# Mutating a nanobody against a SnoaL-like protein

The target was a SnoaL-like domain-containing protein from Cutaneotrichosporon, possibly a single domain of it.

Target sequence: MTNHNVSNINGDISPKISSLVQRLYSASDVGPAGHQHYVDLYAPDATLVMGPATFHGHDGILGWRQKGWEAVAGRTHICQGVFAGKNPNEVMMHGTVAYDMKDGTRKEGIEWAARLLTDGGDEPKIKFYQVFITQK

Starting nanobody, numbered sequentially along the chain: QVQLVQSGGGLVQAGGSLRLSCAASVRDFSTFAMGWYRQAPGKQRELVADISTDGSTKYADSGKGRFTISRDNAKNTVYLQMNRLKPEDTAVYYCHAADVFTGIDEAWGQGTQVTVSS

Here is the predicted structure of the unmutated complex.
């Protein structure tokens, strides 16, 4: 049963960008059947950054999704805050994530932060998404 | 569980070279970005070099041109070749690993002392 994925929206954030953030974390928690739906949130030339690694375009992001779900049975993101950036198409977020692993273990209370840039269209797409995540 | 075992440090005179090694106990080393950090007494740990899953490298200014990071995925091992060493390179060097596909597996090596005498 899925609770709110996103709460505590701060600053002058358009409803369309707020909706995109909500869809991002909802789609993030859908497993392999949802890979293409997740990728479709991104512009074709988008960049995803995880630590020192960068994944380019739909093919790169799809590969990242596929590889990241090989050992994972389930994910539950909770986005605890969304904050307007300097530009209208920039937002910062933070929250937690829990993982149910295929070996039966569960990892929870994992904190993350992220920076997201969108294009400026009527149907905004993700142009840049950078995630900072570290287990304590 | 990711476990990292380091080797290759020691005492060397200024101008000399050392090669640090870090072997990882993981099922799929190819999903890990690897890095070398160092910490001198009384200072914060700082990045020296990293190498991504695709082989792309980044270097801190302090070692650029003198240090080379490389990886051998067949041996689950990352290396730091340090040339033209200076006394200011004296520090404990730490290997770091992070799975960039899940973001949930991360580890540090035990540390290797490098001492550069004048």
């Amino acid at each position: 049963m899925t609770n709110h994925n996103v709460s505590n929206i701060n600053g002058d954030i358009s409803p369309k960008i707020s909706s995109l953030v909500q869809r991002l974390y909802s789609a993030s928690d859908v497993g392999p059947a949802g890979h293409q739906h997740y990728v479709d949130l991104y512009a074709p030339d988008a960049t995803l950054v995880m630590g020192p690694a960068t994944f380019h375009g739909h093919d790169g992001i799809l590969g990242w999704r596929q590889k990241g779900w090989e050992a994972v049975a389930g994910r539950t993101h909770i986005c605890q805050g969304v904050f307007a950036g300097k530009n209208p198409n920039e937002v910062m977020m933070h929250g937690t994530v829990a993982y149910d692993m295929k070996d039966g273990t569960r990892k929870e209370g994992i904190e993350w932060a992220a920076r997201l840039l969108t294009d400026g269209g009527d149907e905004p797409k993700i142009k840049f998404y950078q995630v900072f995540i570290t287990q304590k | 569980q990711v476990q990292l075992v380091q080797s290759g440090g020691g005492l060397v005179q200024a101008g000399g070279s050392l090669r640090l090694s870090c072997a990882a106990s993981v099922r799929d080393f190819s999903t890990f970005a690897m890095g070398w950090y160092r910490q001198a007494p009384g200072k914060q740990r700082e990045l020296v070099a990293d190498i991504s899953t695709d082989g792309s490298t980044k270097y801190a200014d302090s070692g650029k041109g003198r240090f080379t990071i490389s990886r051998d995925n067949a041996k689950n091992t990352v290396y730091l070749q340090m040339n033209r060493l200076k006394p200011e390179d004296t520090a404990v060097y730490y290997c770091h690993a992070a799975d960039v596909f899940t973001g949930i597996d991360e580890a540090w090596g035990q540390g290797t002392q490098v001492t550069v005498s004048s």

All structures and effects on binding described here were computed, so they are presumably reasonable estimates, but none was measured.

## Step 1: F101H

In the starting nanobody, Phe101 of CDR3 lay against the target's Phe55, on a strand, and Trp64 and Lys67, on a helix. The mutation F101H exchanged its ring for that of histidine.

The variant was a far poorer predicted binder, and the starting design remained the running best. No reliable placement on the target emerged. Histidine is smaller and more polar than phenylalanine, so it was probably a weak partner for a surface formed by aromatic rings and the hydrocarbon stretch of a lysine.

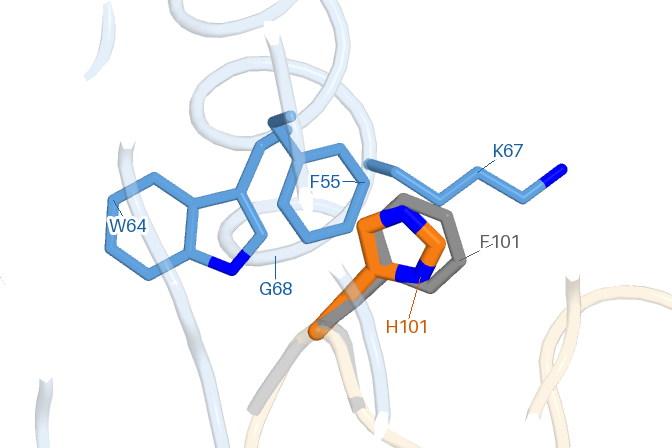
F101H beside the target's Phe55, Trp64, Lys67 and Gly68, with the old side chain in gray, the new one in orange and target residues in blue. Here and below, any dashes link polar atoms that lie close in one sampled model; the text follows the consensus of the predictions, so the two can differ.

## Step 2: T31R and G103M

This step combined T31R in CDR1 with G103M in CDR3. Thr31 had rested against the target's Lys67, while Gly103, lacking a side chain, had only grazed the target's Ile133.

Together they gave a better predicted binder, which became the running best. Arg31 formed a hydrogen bond to the backbone of Lys67 and a salt bridge with Glu70 on the same target helix. Met103 lay against the target's Met50, Gly51 and Ile133, and its backbone hydrogen-bonded to Gln135. Pairing opposite charges and covering a nonpolar patch could each have helped, but neither mutation was tested alone.

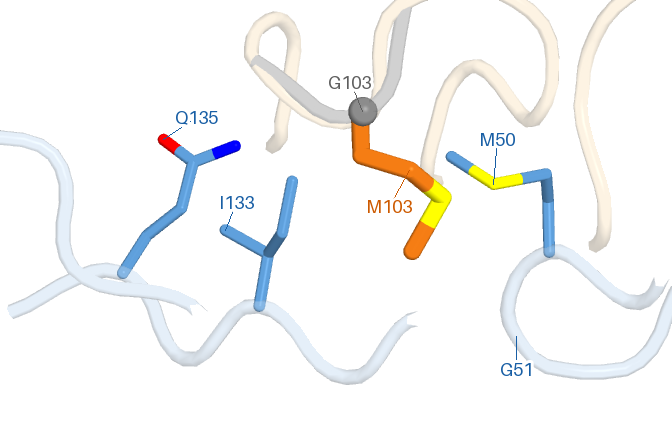
G103M with the target's Met50, Gly51, Ile133 and Gln135.

## Step 3: A98I

Ala98, in the nanobody's CDR3, had made no consistent contact with the target. A98I replaced its methyl group with a longer, branched side chain.

The result was a better predicted binder and was carried forward as the running best. Ile98 reached Pro52, in a target loop. A proline ring offers a nonpolar surface, and isoleucine probably supplied the length needed to cover part of it.

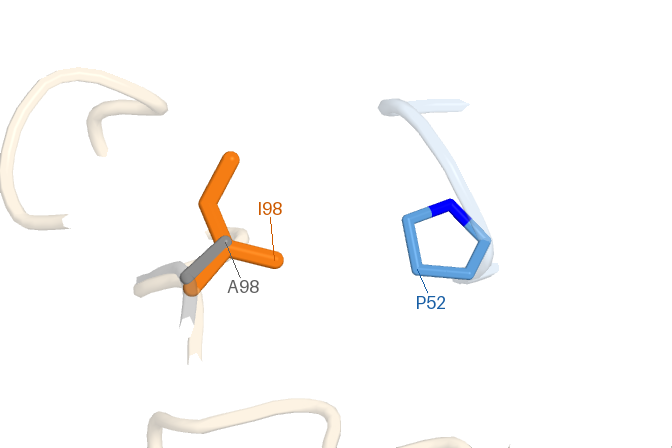
A98I with the target's Pro52.

## Step 4: S52N and I98V

S52N altered a CDR2 serine that hydrogen-bonded to the backbone of the target's Pro52. It was accompanied by I98V, which shortened the isoleucine touching that same proline.

This pair made a much poorer predicted binder than the running best and was dropped. Asn52 kept the hydrogen bond, and both it and the nanobody's Met103 now touched the proline. However, Val98 no longer held steady contact with the target, and the backbone hydrogen bond from the nanobody's Val100 to the target's Trp64 disappeared. Valine may have been too short, like alanine before it, although the asparagine could also have been responsible.

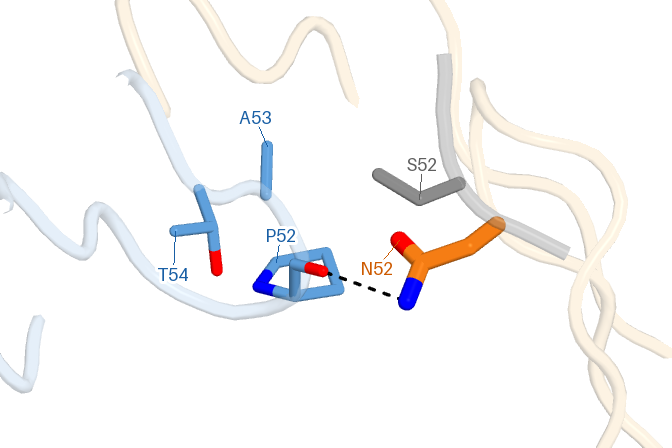
The nanobody's S52N with the target's Pro52, Ala53 and Thr54.

## Step 5: D54Y and V100I

The mutations were D54Y in CDR2 and V100I in CDR3. The nanobody's Asp54 had only brushed the target's Thr54. Val100 had nestled against the target's Pro52, Ala53 and Phe55, with its backbone hydrogen-bonded to Trp64.

The running best stayed in place, because the variant was a far poorer predicted binder. Its position on the target was uncertain, leaving no new contacts to interpret. Isoleucine's extra carbon may have crowded a snug site, or the bulky tyrosine may have interfered with the nanobody's approach.

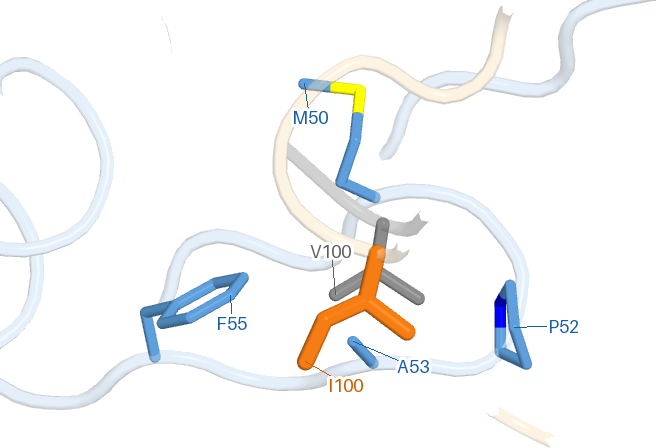
V100I with the target's Met50, Pro52, Ala53 and Phe55.

## Step 6: M103F

In the running best, Met103 touched the target's Met50 and Ile133. M103F replaced its flexible chain with a rigid aromatic ring.

The variant was a comparable predicted binder, so methionine was retained. Phe103 contacted the target's Met50, Gly51 and Ile133 and made a backbone hydrogen bond to Gln135. Elsewhere, the nanobody's Asp105 lost its salt bridge with the target's Lys107. The nonpolar patch apparently accepted either large side chain, with no net advantage for the ring.

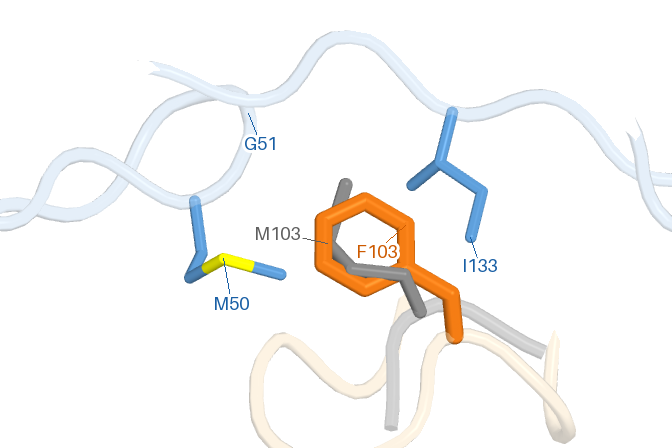
M103F with the target's Met50, Gly51 and Ile133.

## Step 7: R31F and V100W

R31F and V100W introduced aromatic side chains into CDR1 and CDR3. Arg31 had touched the target's Lys67, hydrogen-bonded to its backbone and paired with Glu70. Val100 had occupied the site bounded by the target's Pro52, Ala53 and Phe55.

A much poorer predicted binder resulted, and both mutations were discarded. The complex had no dependable arrangement. Phenylalanine can supply neither arginine's charge nor its side-chain hydrogen bonds, and tryptophan is far larger than valine, so either change could have been enough.

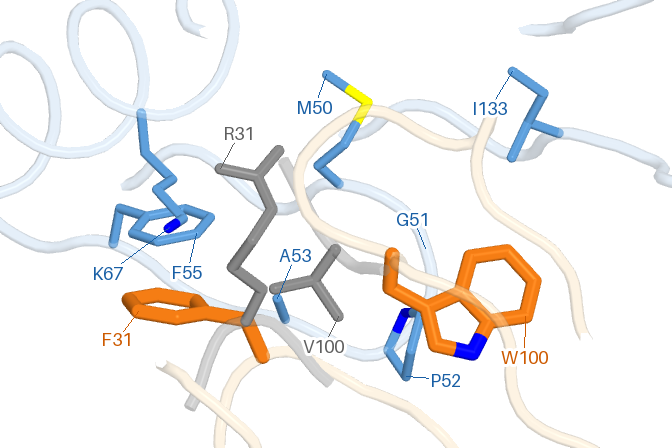
V100W and R31F with the target's Met50, Gly51, Pro52, Ala53, Phe55, Lys67 and Ile133.

## Step 8: A33I and V100L

A33I enlarged a CDR1 alanine that touched the target's Pro52. V100L lengthened the valine lying against that proline, Ala53 and Phe55.

Compared with the running best, this was a far poorer predicted binder and was not kept. The variant could not be positioned with confidence. Isoleucine, tryptophan and leucine at position 100 had now each accompanied a large setback, suggesting little spare room there. Each had come with a second mutation, however, so crowding remained an inference.

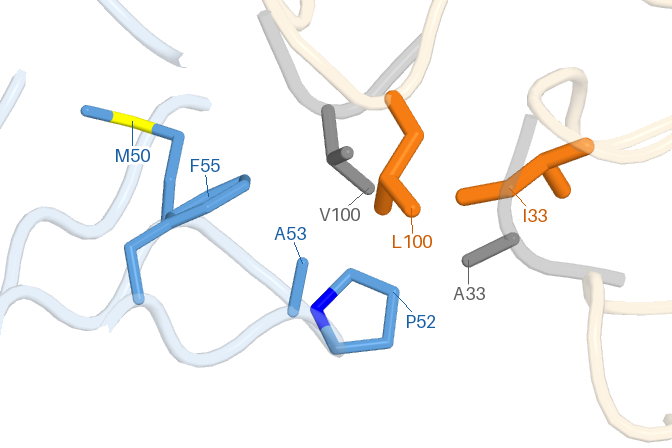
V100L and A33I with the target's Met50, Pro52, Ala53 and Phe55.

## Step 9: M103V

M103V put a short, branched side chain in place of the methionine that contacted the target's Met50 and Ile133.

The mutation yielded a much poorer predicted binder, leaving the running best unchanged. Val103 still touched both target residues, but contacts were lost elsewhere. The nanobody's Ser52 no longer hydrogen-bonded to the target's Pro52, and Val100 lost both its contact with that proline and its backbone bond to Trp64. Valine branches close to the backbone, unlike methionine or phenylalanine, and may have distorted CDR3 at a position that began as a flexible glycine.

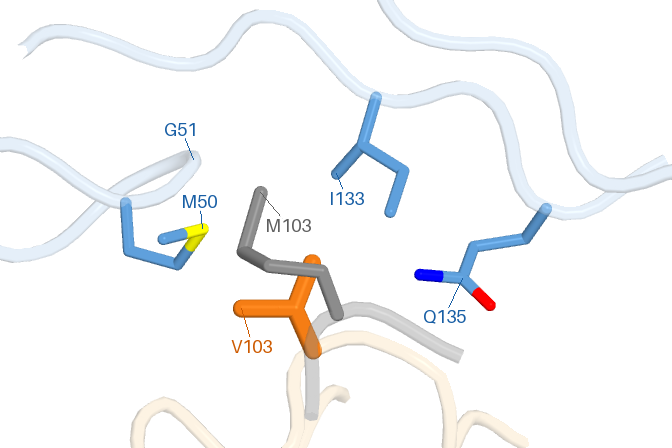
M103V with the target's Met50, Gly51, Ile133 and Gln135.

## Step 10: F101I

F101I substituted an aliphatic side chain for the ring lying against the target's Phe55, Trp64 and Lys67.

The variant proved a far poorer predicted binder, and phenylalanine stayed. No trustworthy binding geometry was found. Since isoleucine is strongly hydrophobic, nonpolar character alone seemed insufficient. Taken with the histidine result, this suggested that the site favored a broad, flat and largely nonpolar ring.

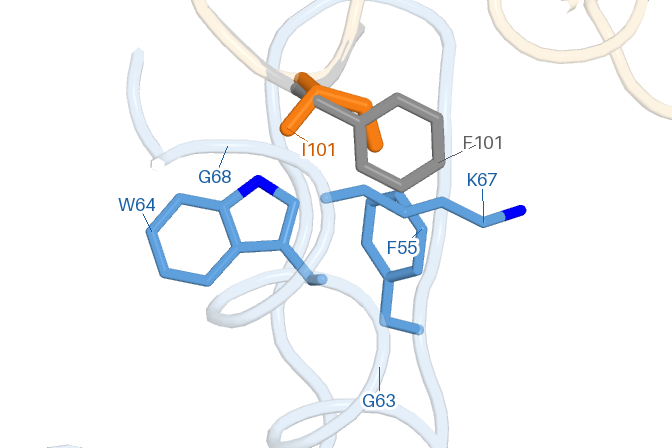
F101I with the target's Phe55, Gly63, Trp64, Lys67 and Gly68.

## Step 11: A33V

A33V added two methyl groups to the CDR1 alanine that rested against the target's Pro52.

This design was a better predicted binder and took over as the running best. Val33 touched the same proline, while hydrogen bonds were lost between the nanobody's Ser52 and that proline, and between the Ile104 backbone and the target's Gln135. The contacts alone did not explain the gain, though valine may have fitted the proline more closely. Isoleucine in step 8 may have been too large, or its effect may have been masked by V100L.

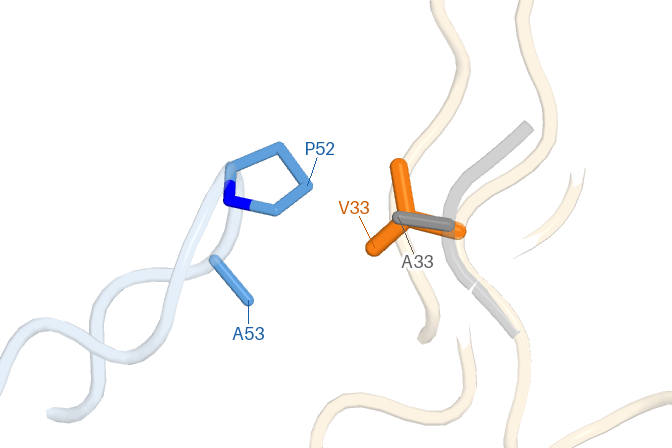
A33V with the target's Pro52 and Ala53.

## Step 12: F101Y

F101Y added a hydroxyl group to the ring that contacted the target's Phe55, Trp64 and Lys67.

The variant was neither a better nor a poorer predicted binder to any clear degree, and the running best kept phenylalanine. Tyr101 met the same target residues. Preserving the six-membered ring probably preserved the fit, while the hydroxyl found no evident hydrogen-bonding partner on the target.

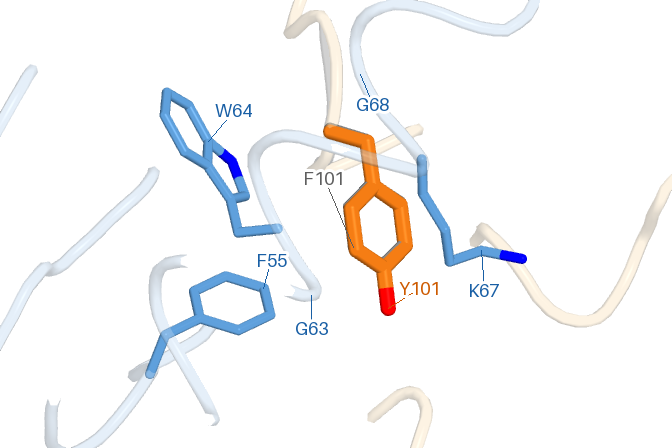
F101Y with the target's Phe55, Gly63, Trp64, Lys67 and Gly68.

## Step 13: F101Y and T102L

F101Y was next paired with T102L. Phe101 had lain against the target's Phe55, Trp64 and Lys67, and its neighbor Thr102 had hydrogen-bonded through its backbone to the target's Tyr99.

The double mutant was about as good a predicted binder as the running best and did not replace it. Tyr101 additionally touched the target's Gly68, while Leu102 kept the backbone bond and contacted Val72 and Tyr99. The nanobody's Ser30 gained a hydrogen bond to Lys67, but Arg31 lost its salt bridge with Glu70. Ile104 exchanged contact with the target's Met101 for Ile110 and regained its backbone bond to Gln135. These gains and losses may have offset one another.

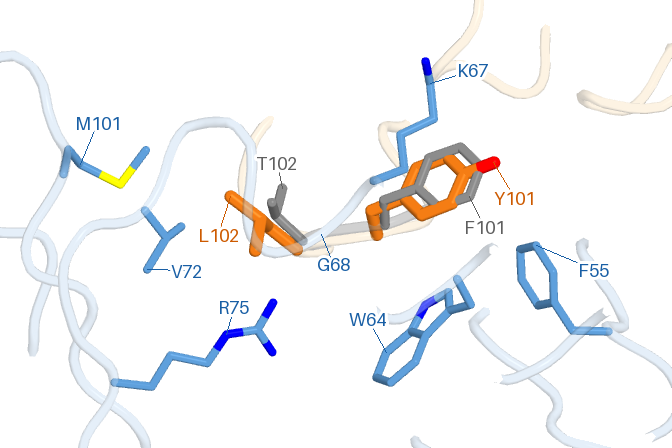
F101Y and T102L with the target's Phe55, Trp64, Lys67, Gly68, Val72, Arg75 and Met101.

## Step 14: S52N and T102D

S52N was combined with T102D. In the running best, the nanobody's Ser52 made only glancing contact with the target's Ala53, and the Thr102 backbone hydrogen-bonded to the target's Tyr99.

The combination was a much poorer predicted binder and was set aside. Asn52 rested against Ala53, Asp102 kept the backbone bond, and Arg31 gained contact with the target's Lys67, so the contacts offered no clear explanation. Placing a charge where leucine had met the target's Val72 and Tyr99 may have been costly. S52N had also been present in step 4, however, and remained equally suspect.

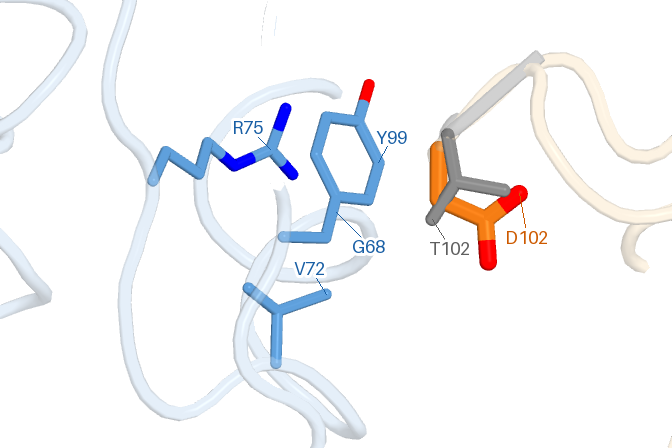
T102D with the target's Gly68, Val72, Arg75 and Tyr99.

## Step 15: F101R and T102D

F101R and T102D placed opposite charges side by side in CDR3. They replaced the ring against the target's Phe55, Trp64 and Lys67 and the threonine whose backbone bonded to Tyr99.

The running best held, as this variant was a far poorer predicted binder. Its placement on the target was unresolved. Arginine removed the aromatic ring and may have brought a positive charge near the target's Lys67, but its effect could not be separated from that of the aspartate.

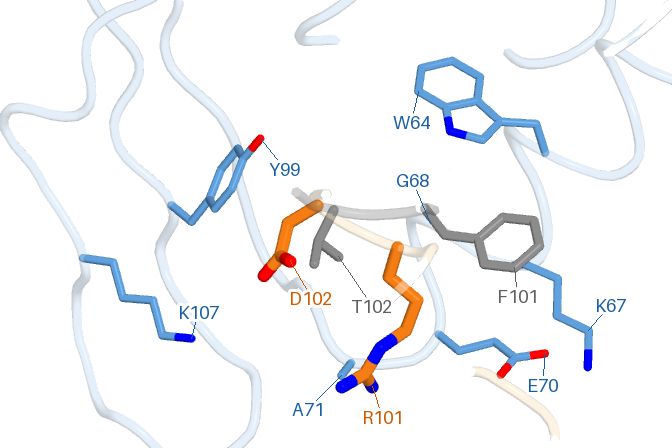
F101R and T102D with the target's Trp64, Lys67, Gly68, Glu70, Ala71, Tyr99 and Lys107.

## Step 16: I104S

Ile104 of CDR3 lay across the target's Tyr99, Met101 and Lys107, all on strands. I104S replaced it with a small polar residue.

The serine variant was a much poorer predicted binder and was not adopted. It had no well-supported position on the target. Serine probably left uncovered the nonpolar surface formed by the tyrosine ring, the methionine and the stem of the lysine.

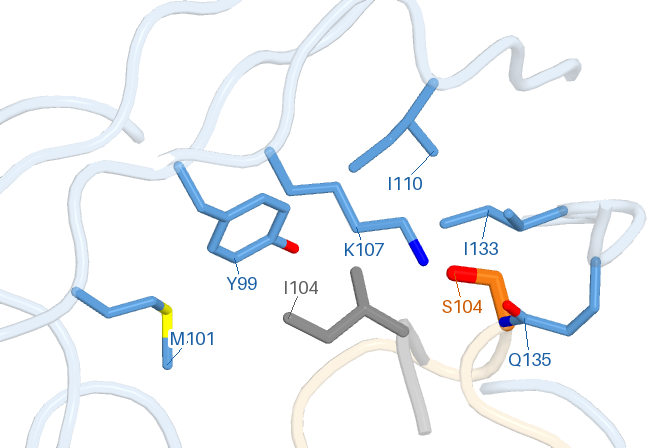
I104S, overlaid on the earlier design's pose, with the target's Tyr99, Met101, Lys107, Ile110, Ile133 and Gln135.

## The final design and what the target favored

The best design overall came from step 11 and carried T31R, A33V, A98I and G103M. It was a far better predicted binder than the starting nanobody, although its modelled interface was only moderately confident.

Final sequence: QVQLVQSGGGLVQAGGSLRLSCAASVRDFSRFVMGWYRQAPGKQRELVADISTDGSTKYADSGKGRFTISRDNAKNTVYLQMNRLKPEDTAVYYCHAIDVFTMIDEAWGQGTQVTVSS

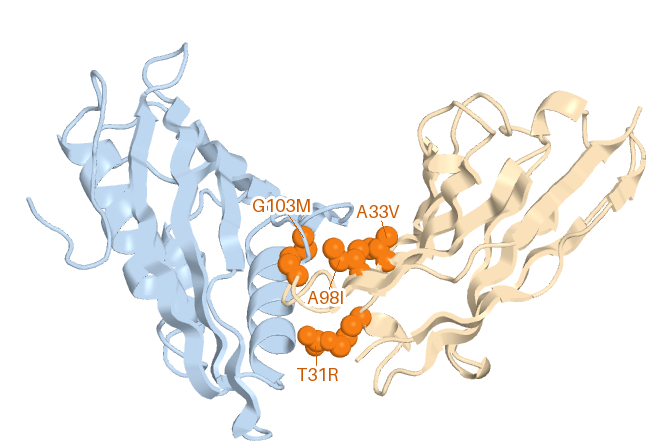
The final complex, with the target in pale blue, the nanobody in pale orange and side chains differing from the start as orange spheres.

The predictions favored an interface carried mainly by nonpolar CDR3 side chains. Position 101 needed phenylalanine or tyrosine against the target's Phe55, Trp64 and Lys67. Position 103 suited methionine or phenylalanine beside Met50 and Ile133, and position 104 favored isoleucine over serine across Tyr99, Met101 and Lys107. The target's Pro52 was best surrounded by the nanobody's Val33, Ile98 and Val100.

Backbone hydrogen bonds ran from the nanobody's positions 100, 102 and 103 to the target's Trp64, Tyr99 and Gln135, respectively. Position 102 accepted threonine or, alongside Tyr101, leucine. Arg31 offered a plausible charge partner for the target's Glu70, although it also lay near the like-charged Lys67.

The predictions argued most directly against histidine or isoleucine at nanobody position 101, valine at 103 and serine at 104. Larger residues at 100, valine at 98, asparagine at 52, arginine at 101 and aspartate at 102 were also disfavored, with less certainty because they were tested only in pairs.